User: The target is a DUF4177 domain-containing protein from Thermus: MPWEYKVYPLPRDLALPKRKDQTPEQAVSQTIERLLNEMAVGGWEYYRTETVNVSELPGCLGSLLGQKEVTRSFNFIVFRRPRSSS

The starting binder is a nanobody, numbered sequentially along its chain: QVQLVESGGGVVQAGGSLRLSCAASGSLSSALSMAWYRQAPGNVRRLVAAIGIFLGDTNYEDSVRGRFTISRDNAENTVSLQMNSLKPEDTAIYYCNVTLYDSSTRQRSDSWGQGTQVTVSS

The predicted pose of the binder on its target:
Amino acid sequence: MPWEYKVYPLPRDLALPKRKDQTPEQAVSQTIERLLNEMAVGGWEYYRTETVNVSELPGCLGSLLGQKEVTRSFNFIVFRRPRSSS
Amino acid sequence: QVQLVESGGGVVQAGGSLRLSCAASGSLSSALSMAWYRQAPGNVRRLVAAIGIFLGDTNYEDSVRGRFTISRDNAENTVSLQMNSLKPEDTAIYYCNVTLYDSSTRQRSDSWGQGTQVTVSS
Repeated sequence: MPWEYKVYPLPRDLALPKRKDQTPEQAVSQTIERLLNEMAVGGWEYYRTETVNVSELPGCLGSLLGQKEVTRSFNFIVFRRPRSSS
Repeated sequence: QVQLVESGGGVVQAGGSLRLSCAASGSLSSALSMAWYRQAPGNVRRLVAAIGIFLGDTNYEDSVRGRFTISRDNAENTVSLQMNSLKPEDTAIYYCNVTLYDSSTRQRSDSWGQGTQVTVSS
């Protein structure tokens, strides 16, 4: 069965409004739950989360100033649904 | 409670354009998506276009893809449907919808507007 996919980036530093009636973990959990259910309205199901690591080297000037290679991690959430092809 | 008021419906010739607008009053803090549905005489109410509140993901019925565009104005809590290249088959009552999610019961529910008539003459 062929599938179609949608991929959305997840920010590393998700800024949530401060709420005195919940912990940060609860706020993140609620946000993820709403995100999953938002996609479900369109028939999309959670498939998996992917992490991609990207390494950036300093330029010539950056190396002369003592800057080091920087590795960044990007998280993606992948949704899928059956393709309604003809 | 969310209350929805549609506007922008009317009569237009085939090939013409209309822009529907829907204003939401009340809290959208539990909303997942806003959408437009339509119902032609003798048919069930069917999805036309939807836009997600958090990710902004859009979904369209195949027959309107490329002709209709759903958009949302966050500042005014409005959703709009730009309808171009209208056909007689697009004649229907168009309803604004909000899908809500109650995280305590984990249940979805819907709020509906009263509908606005769109008539496309050949």

Where does it sit?

Expert: Its CDR loops lie against the target's helix from Gln30 to Val41 and a neighboring patch that includes Lys6, Tyr8, Trp44 and Arg81. All structures and binding effects here are computational predictions, not experimental measurements.

User: What does the binder replacement Gly52→Lys do?

Expert: Gly52, in CDR2, grazes the target's Glu38. With lysine, predicted binding is much weaker, and no reliable pose emerges. There may be little room for a side chain here. The starting design remains the current lead.

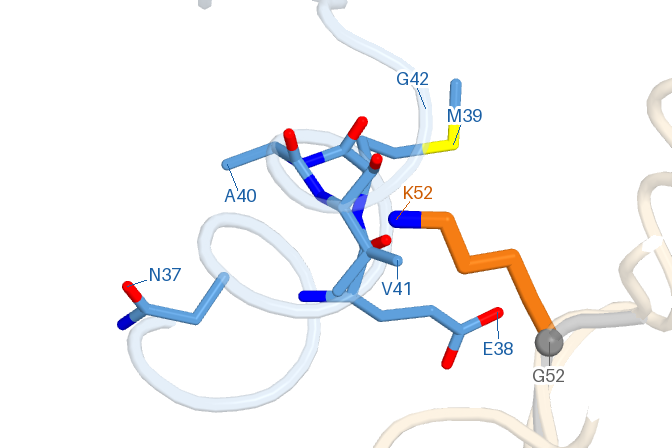
Gly52→Lys overlaid on the earlier pose near target Glu38 and Met39, with the old side chain gray, the new one orange and target residues blue. Here and below, any dashes link polar atoms that lie close in one sampled model; the text follows the consensus of the predictions, so the two can differ.

User: And Ser103→Met, in CDR3?

Expert: The serine only brushes target Gln30. This candidate outperforms in silico and becomes the current lead. Methionine lies against Gln30, Glu33 and Arg34, probably because its flexible, nonpolar chain can reach their carbon stems.

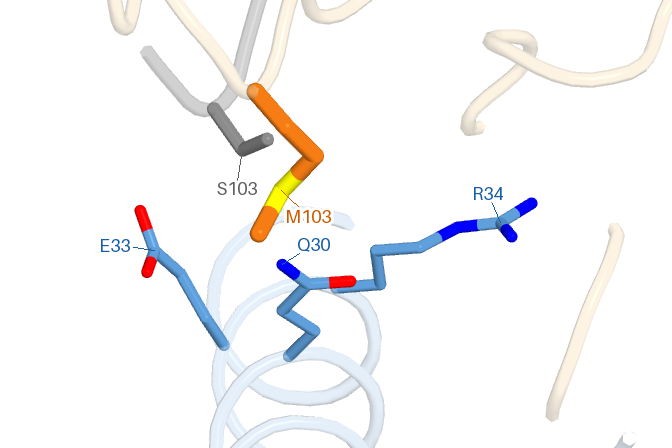
Ser103→Met with target Gln30, Glu33 and Arg34.

User: What about Phe54→Ile/Asn59→Glu, in CDR2?

Expert: Phe54 rests on target Thr31 and Leu35, its backbone hydrogen-bonding to Glu38, while Asn59 hydrogen-bonds to Trp44. The pair is predicted to boost binding, and both are carried forward. Ile54 packs against Arg34 and Leu35, and Glu59 adds salt bridges to Lys6 and Arg81. The hydrogen bonds persist, and the binder's Gly56 backbone gains one to Glu38. Charge pairing plausibly helps, though this candidate cannot separate the replacements.

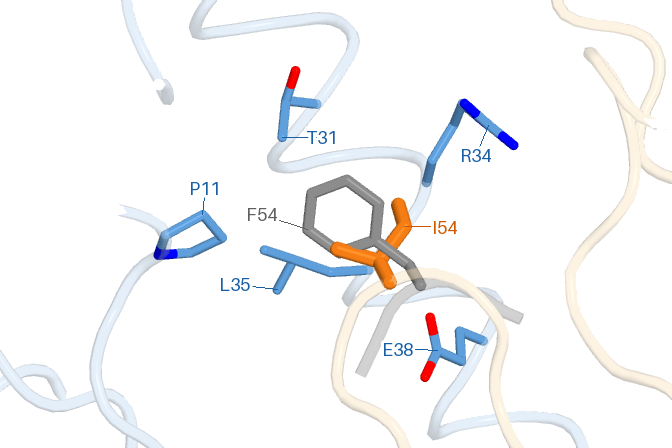
Phe54→Ile with target Thr31, Arg34, Leu35 and Glu38.

User: How does Leu32→Arg/Ser33→Ala/Asp57→Trp/Glu59→Asp fare?

Expert: In CDR1, Leu32 nestles among target Arg34, Asn37, Glu38 and Val41, and Ser33 skims Val41. Asp57 pairs with Lys6, hydrogen-bonds to Tyr8 and touches Met39, while Glu59 bridges Lys6 and Arg81. By the model, this candidate is far less likely to bind and is dropped. Without a dependable pose, the cause stays unclear.

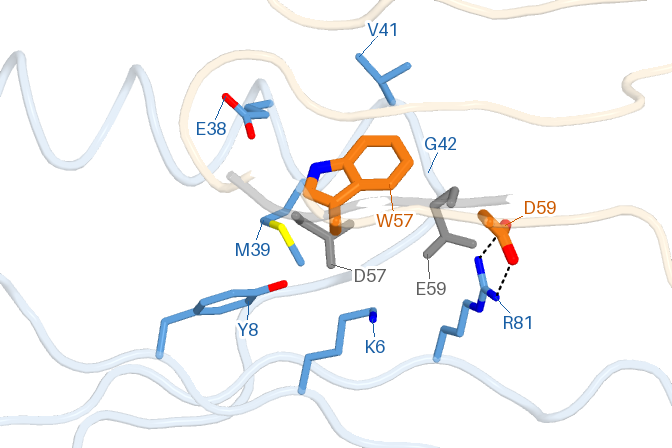
Asp57→Trp/Glu59→Asp with target Lys6, Tyr8, Met39 and Arg81.

User: And Glu59→Asn alone?

Expert: Glu59 engages target Lys6, Arg81 and Trp44. Predicted binding is weaker after the reversion, so glutamate stays. Asparagine hardly reaches those residues, suggesting that this basic patch favors a long, acidic side chain.

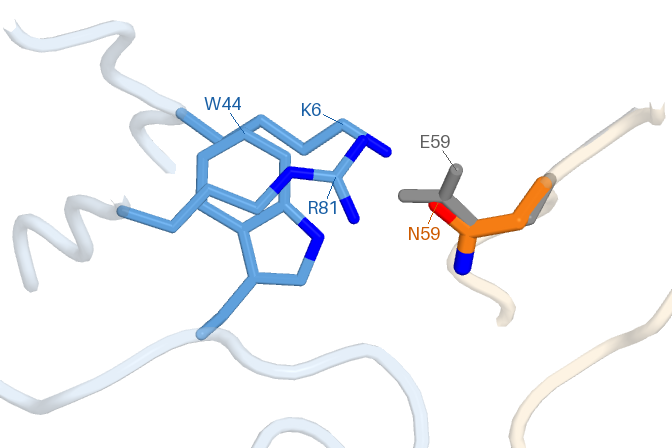
Glu59→Asn with target Lys6, Trp44 and Arg81.

User: What happens with Leu32→Val?

Expert: Leu32 lies on the target helix between Arg34 and Val41. Valine underperforms sharply in silico, leaving the current lead in place. No credible pose forms; perhaps the shorter side chain cannot fill the space leucine fits.

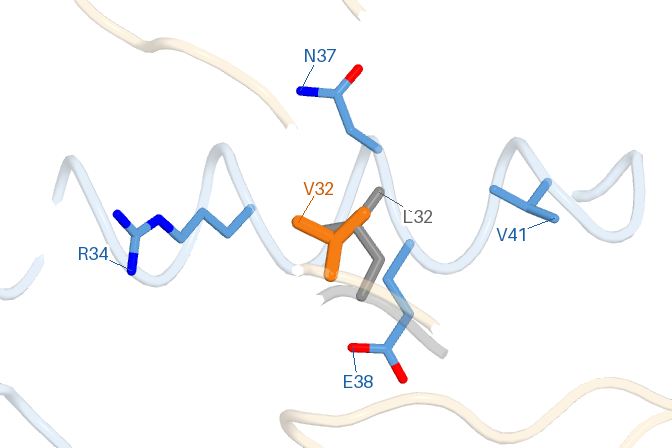
Leu32→Val with target Arg34, Asn37, Glu38 and Val41.

User: How about Thr58→Ile/Met103→Ser/Arg106→Lys/Asp110→His?

Expert: Thr58's backbone hydrogen-bonds to target Lys6, Met103 covers Gln30, Glu33 and Arg34, Arg106 pairs with Glu33, and Asp110 has no lasting contact. The set is predicted to diminish binding greatly and is discarded. Its pose is uncertain, though undoing the earlier methionine gain likely contributes.

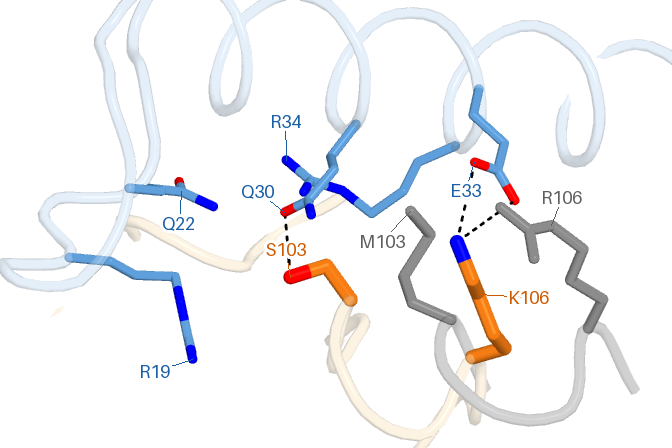
Met103→Ser/Arg106→Lys with target Gln30, Glu33 and Arg34.

User: And Ser33→Val/Thr99→Val/Arg106→Lys/Asp110→His?

Expert: The binder's Ser33 and Thr99 both graze target Val41, Arg106 pairs with Glu33, and Asp110 has no stable partner. Predicted binding is stronger, making this the current lead. Val33 packs against Glu38 and Val41, Val99 against Val41, and the binder's Leu55 now reaches Pro11. Lys106 keeps the salt bridge, and His110 stays unengaged. Nonpolar cover for Val41 is a plausible reason, though no replacement is isolated.

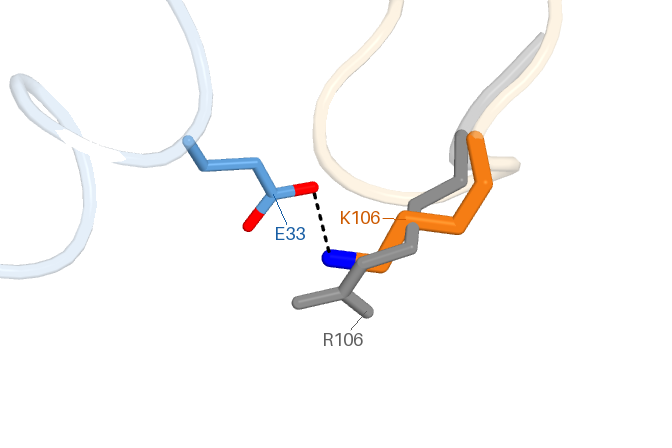
Arg106→Lys with target Glu33.

User: What of Ser29→Glu/Leu55→Tyr/Asp57→Val/Tyr101→Gln?

Expert: Ser29's backbone bonds to target Arg34, and Leu55 sits in a pocket of Tyr8, Pro11, Leu35, Met39 and Phe79. Asp57 holds Lys6 and Tyr8, while Tyr101 hydrogen-bonds to Glu33 and leans on Asn37. The candidate underperforms heavily in silico and is set aside. No trustworthy pose shows which change matters most.

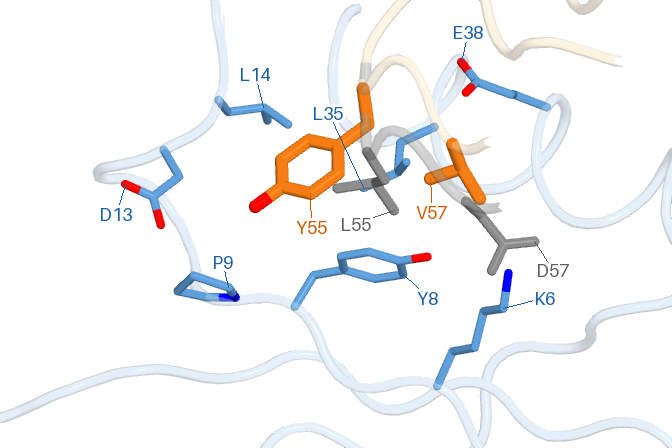
Leu55→Tyr/Asp57→Val with target Lys6, Tyr8 and Leu35.

User: And Asp57→Leu?

Expert: Asp57 has a salt bridge to target Lys6, a hydrogen bond to Tyr8 and contact with Met39. Predicted binding is far weaker with leucine, so aspartate stays. Only the Met39 contact survives, and although the binder's Ile54 picks up Glu38, Leu55 loses Pro11, Met39 and Phe79. The carboxylate appears to help seat the whole loop.

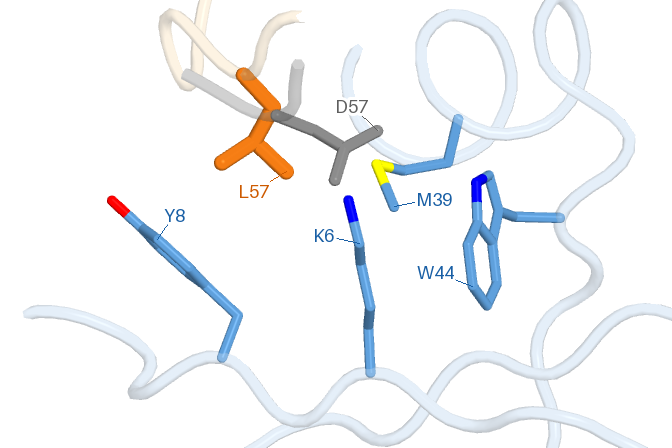
Asp57→Leu with target Lys6, Tyr8 and Met39.

User: What does Leu55→Ile do?

Expert: Leu55 fills the target's hydrophobic pocket, its backbone bonded to Glu38. The model rates the isomer less likely to bind, and leucine is retained. Isoleucine keeps that bond and touches Tyr8, Leu35, Glu38 and Met39, but misses Pro11 and Phe79. Branching nearer the backbone probably fits this pocket less well.

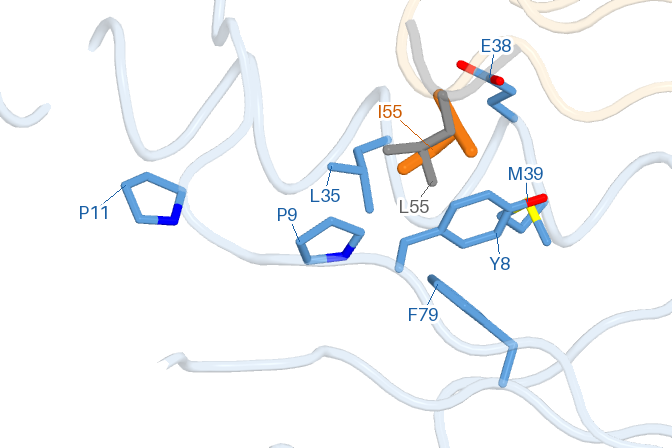
Leu55→Ile with target Tyr8, Pro11, Leu35, Met39 and Phe79.

User: And Ser29→Gln/Leu32→Glu/Ile53→Val/Leu55→Val?

Expert: The backbones of Ser29 and Ile53 bond to target Arg34 and Glu38 respectively, while Leu32 lies on the helix and Leu55 in the pocket. This combination is predicted to diminish binding severely and is not kept. No firm pose results, but both leucines have already proved sensitive, and Glu32 could repel the target's Glu38.

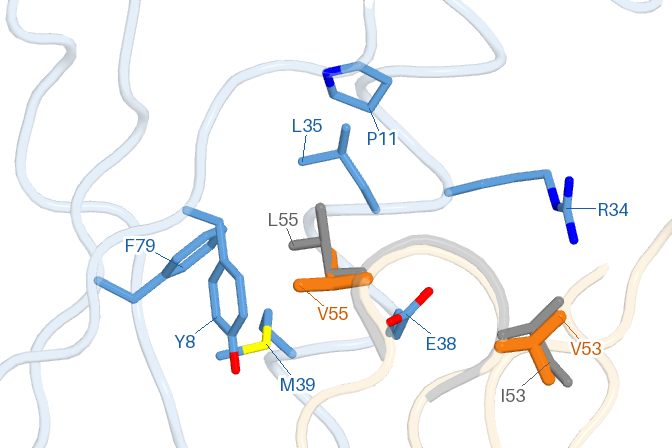
Leu55→Val/Ile53→Val overlaid on the earlier pose near target Tyr8, Leu35 and Glu38.

User: How does Leu55→Ile/Tyr101→Leu do?

Expert: Leu55 occupies the pocket, and Tyr101 meets target Glu33 and Asn37. Predicted binding is much weaker, so the current lead stands. Ile55 reaches Phe79 this time but still misses Pro11, and Leu101 touches only Asn37. The drop exceeds that of Ile55 alone, suggesting that tyrosine's hold on Glu33 matters.

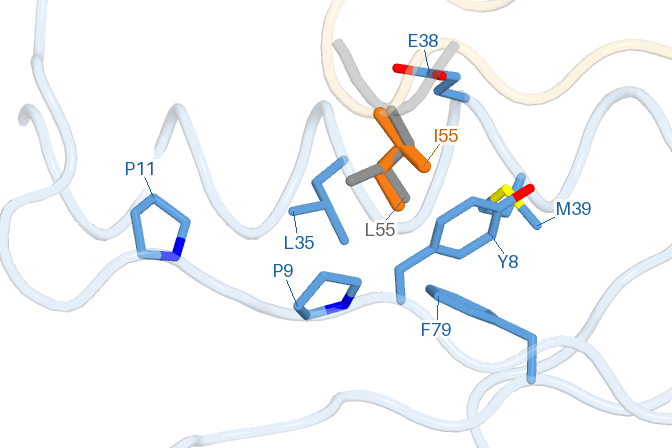
Leu55→Ile with target Tyr8, Pro11, Leu35 and Phe79.

User: What about Ile54→Asp?

Expert: Ile54 rests against target Arg34 and Leu35. By the model, aspartate is far less likely to bind, and it is passed over. There is no convincing pose. Despite the nearby arginine, a charge probably sits poorly against Leu35 and close to Glu38.

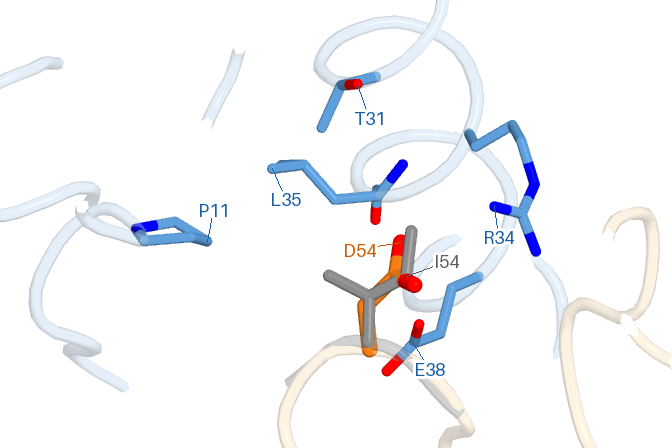
Ile54→Asp overlaid on the earlier pose near target Arg34, Leu35 and Glu38.

User: And Ala31→Thr/Gly52→Pro/Asp57→Asn/Met103→Leu?

Expert: Ala31's backbone bonds to target Arg34, Gly52 skims Glu38, Asp57 pairs with Lys6, and Met103 lies along the helix. The candidate underperforms by a wide margin in silico and goes no further. The pose is unresolved; proline may distort CDR2, and asparagine cannot form the salt bridge.

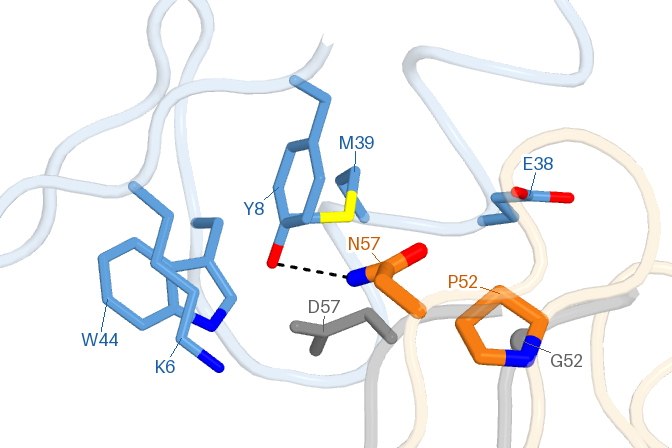
Asp57→Asn/Gly52→Pro with target Lys6, Tyr8 and Glu38.

User: What comes of Ser30→Gln/Leu55→Tyr/Asp57→Val/Lys106→Leu?

Expert: The binder's Ser30 brushes target Arg34, Leu55 fills the pocket, and Asp57 and Lys106 pair with Lys6 and Glu33 respectively. Predicted binding is far weaker, and none is adopted. No pose is reliable, but removing those charge pairs and crowding the pocket could each contribute.

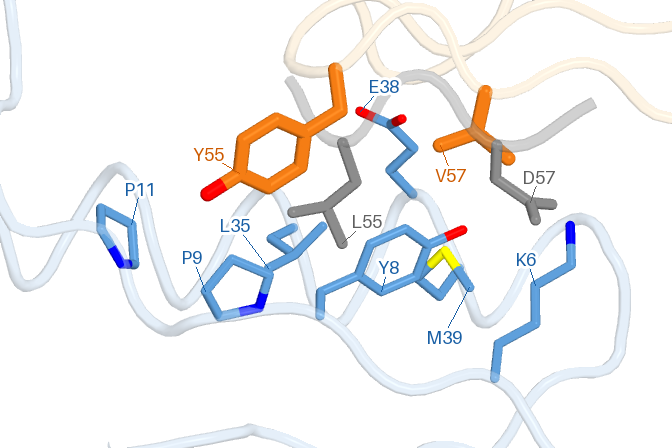
Leu55→Tyr/Asp57→Val with target Lys6, Tyr8, Leu35 and Met39.

User: And Gly52→Lys on the current lead?

Expert: Gly52 still just grazes target Glu38. Lysine is predicted to diminish binding greatly, so glycine stays. Lys52 presses on Glu38 and Met39, with its charge near the target's Lys6. The binder's Ile54 gains Glu38, but Leu55 loses Pro11 and Phe79, and Asp57 stops packing against Lys6. Crowding and repulsion seem to unseat the loop.

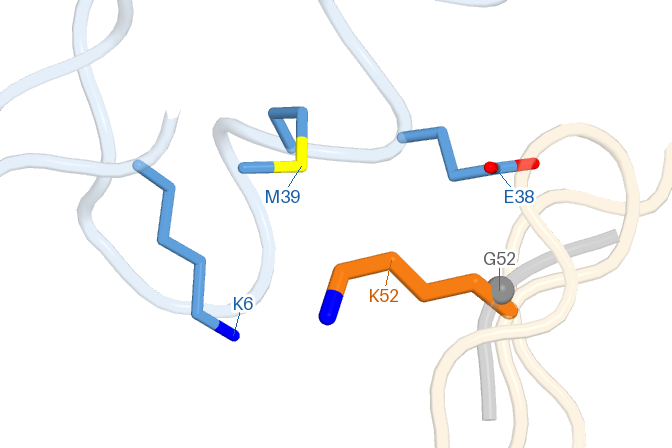
Gly52→Lys with target Lys6, Glu38 and Met39.

User: What does Leu32→Phe do?

Expert: Leu32 sits among target Arg34, Asn37, Glu38 and Val41. The model finds phenylalanine much less likely to bind, and the current lead is unchanged. No clear pose appears. Since valine also fares poorly, this spot seems to need leucine's size and shape.

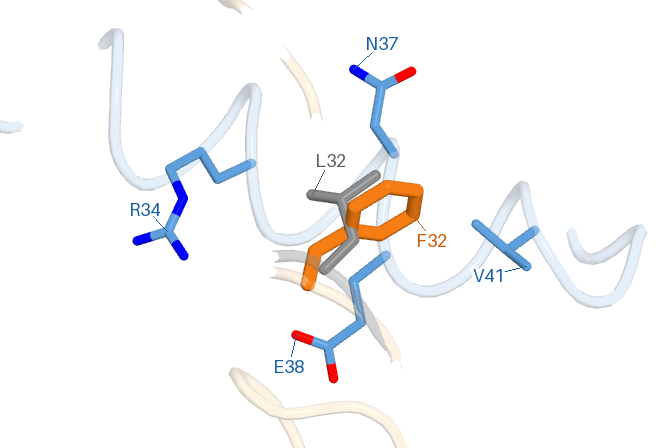
Leu32→Phe overlaid on the earlier pose near target Arg34, Asn37, Glu38 and Val41.

User: Which design is best overall?

Expert: The one carrying Ser33→Val/Phe54→Ile/Asn59→Glu/Thr99→Val/Ser103→Met/Arg106→Lys/Asp110→His. Its predicted binding is far stronger than the start's, with moderate confidence in the interface. Its sequence is: QVQLVESGGGVVQAGGSLRLSCAASGSLSSALVMAWYRQAPGNVRRLVAAIGIILGDTEYEDSVRGRFTISRDNAENTVSLQMNSLKPEDTAIYYCNVVLYDMSTKQRSHSWGQGTQVTVSS

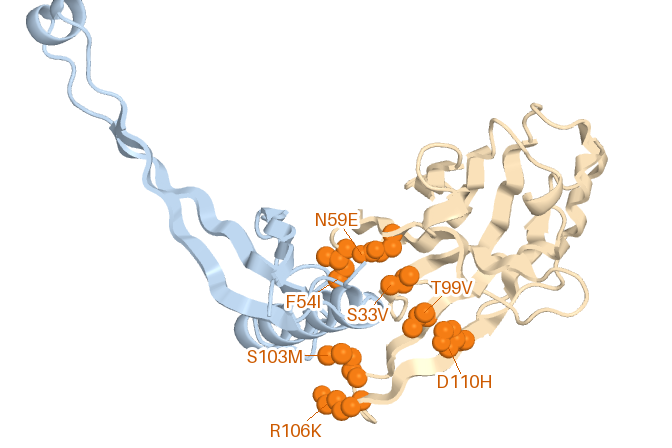
The final complex, target pale blue and binder pale orange, with side chains that differ from the start as orange spheres.

User: So what does this target want from a binder?

Expert: The predictions favor a closely fitted CDR2: glycine at 52, a nonpolar residue at 54, leucine at 55 in the pocket, and acidic Asp57 and Glu59 facing the target's Lys6 and Arg81. This loop's backbone hydrogen-bonds to target Glu38.

Along the helix, they favor binder Leu32 and Met103 for packing, with Tyr101 and a positive residue at 106 meeting target Glu33. Valines at 33 and 99 cover target Val41, though they are supported only as part of a group.

They disfavor lysine at 52, aspartate at 54, losing the negative charge at 57 or 59, and even conservative replacements of the leucines at 32 and 55.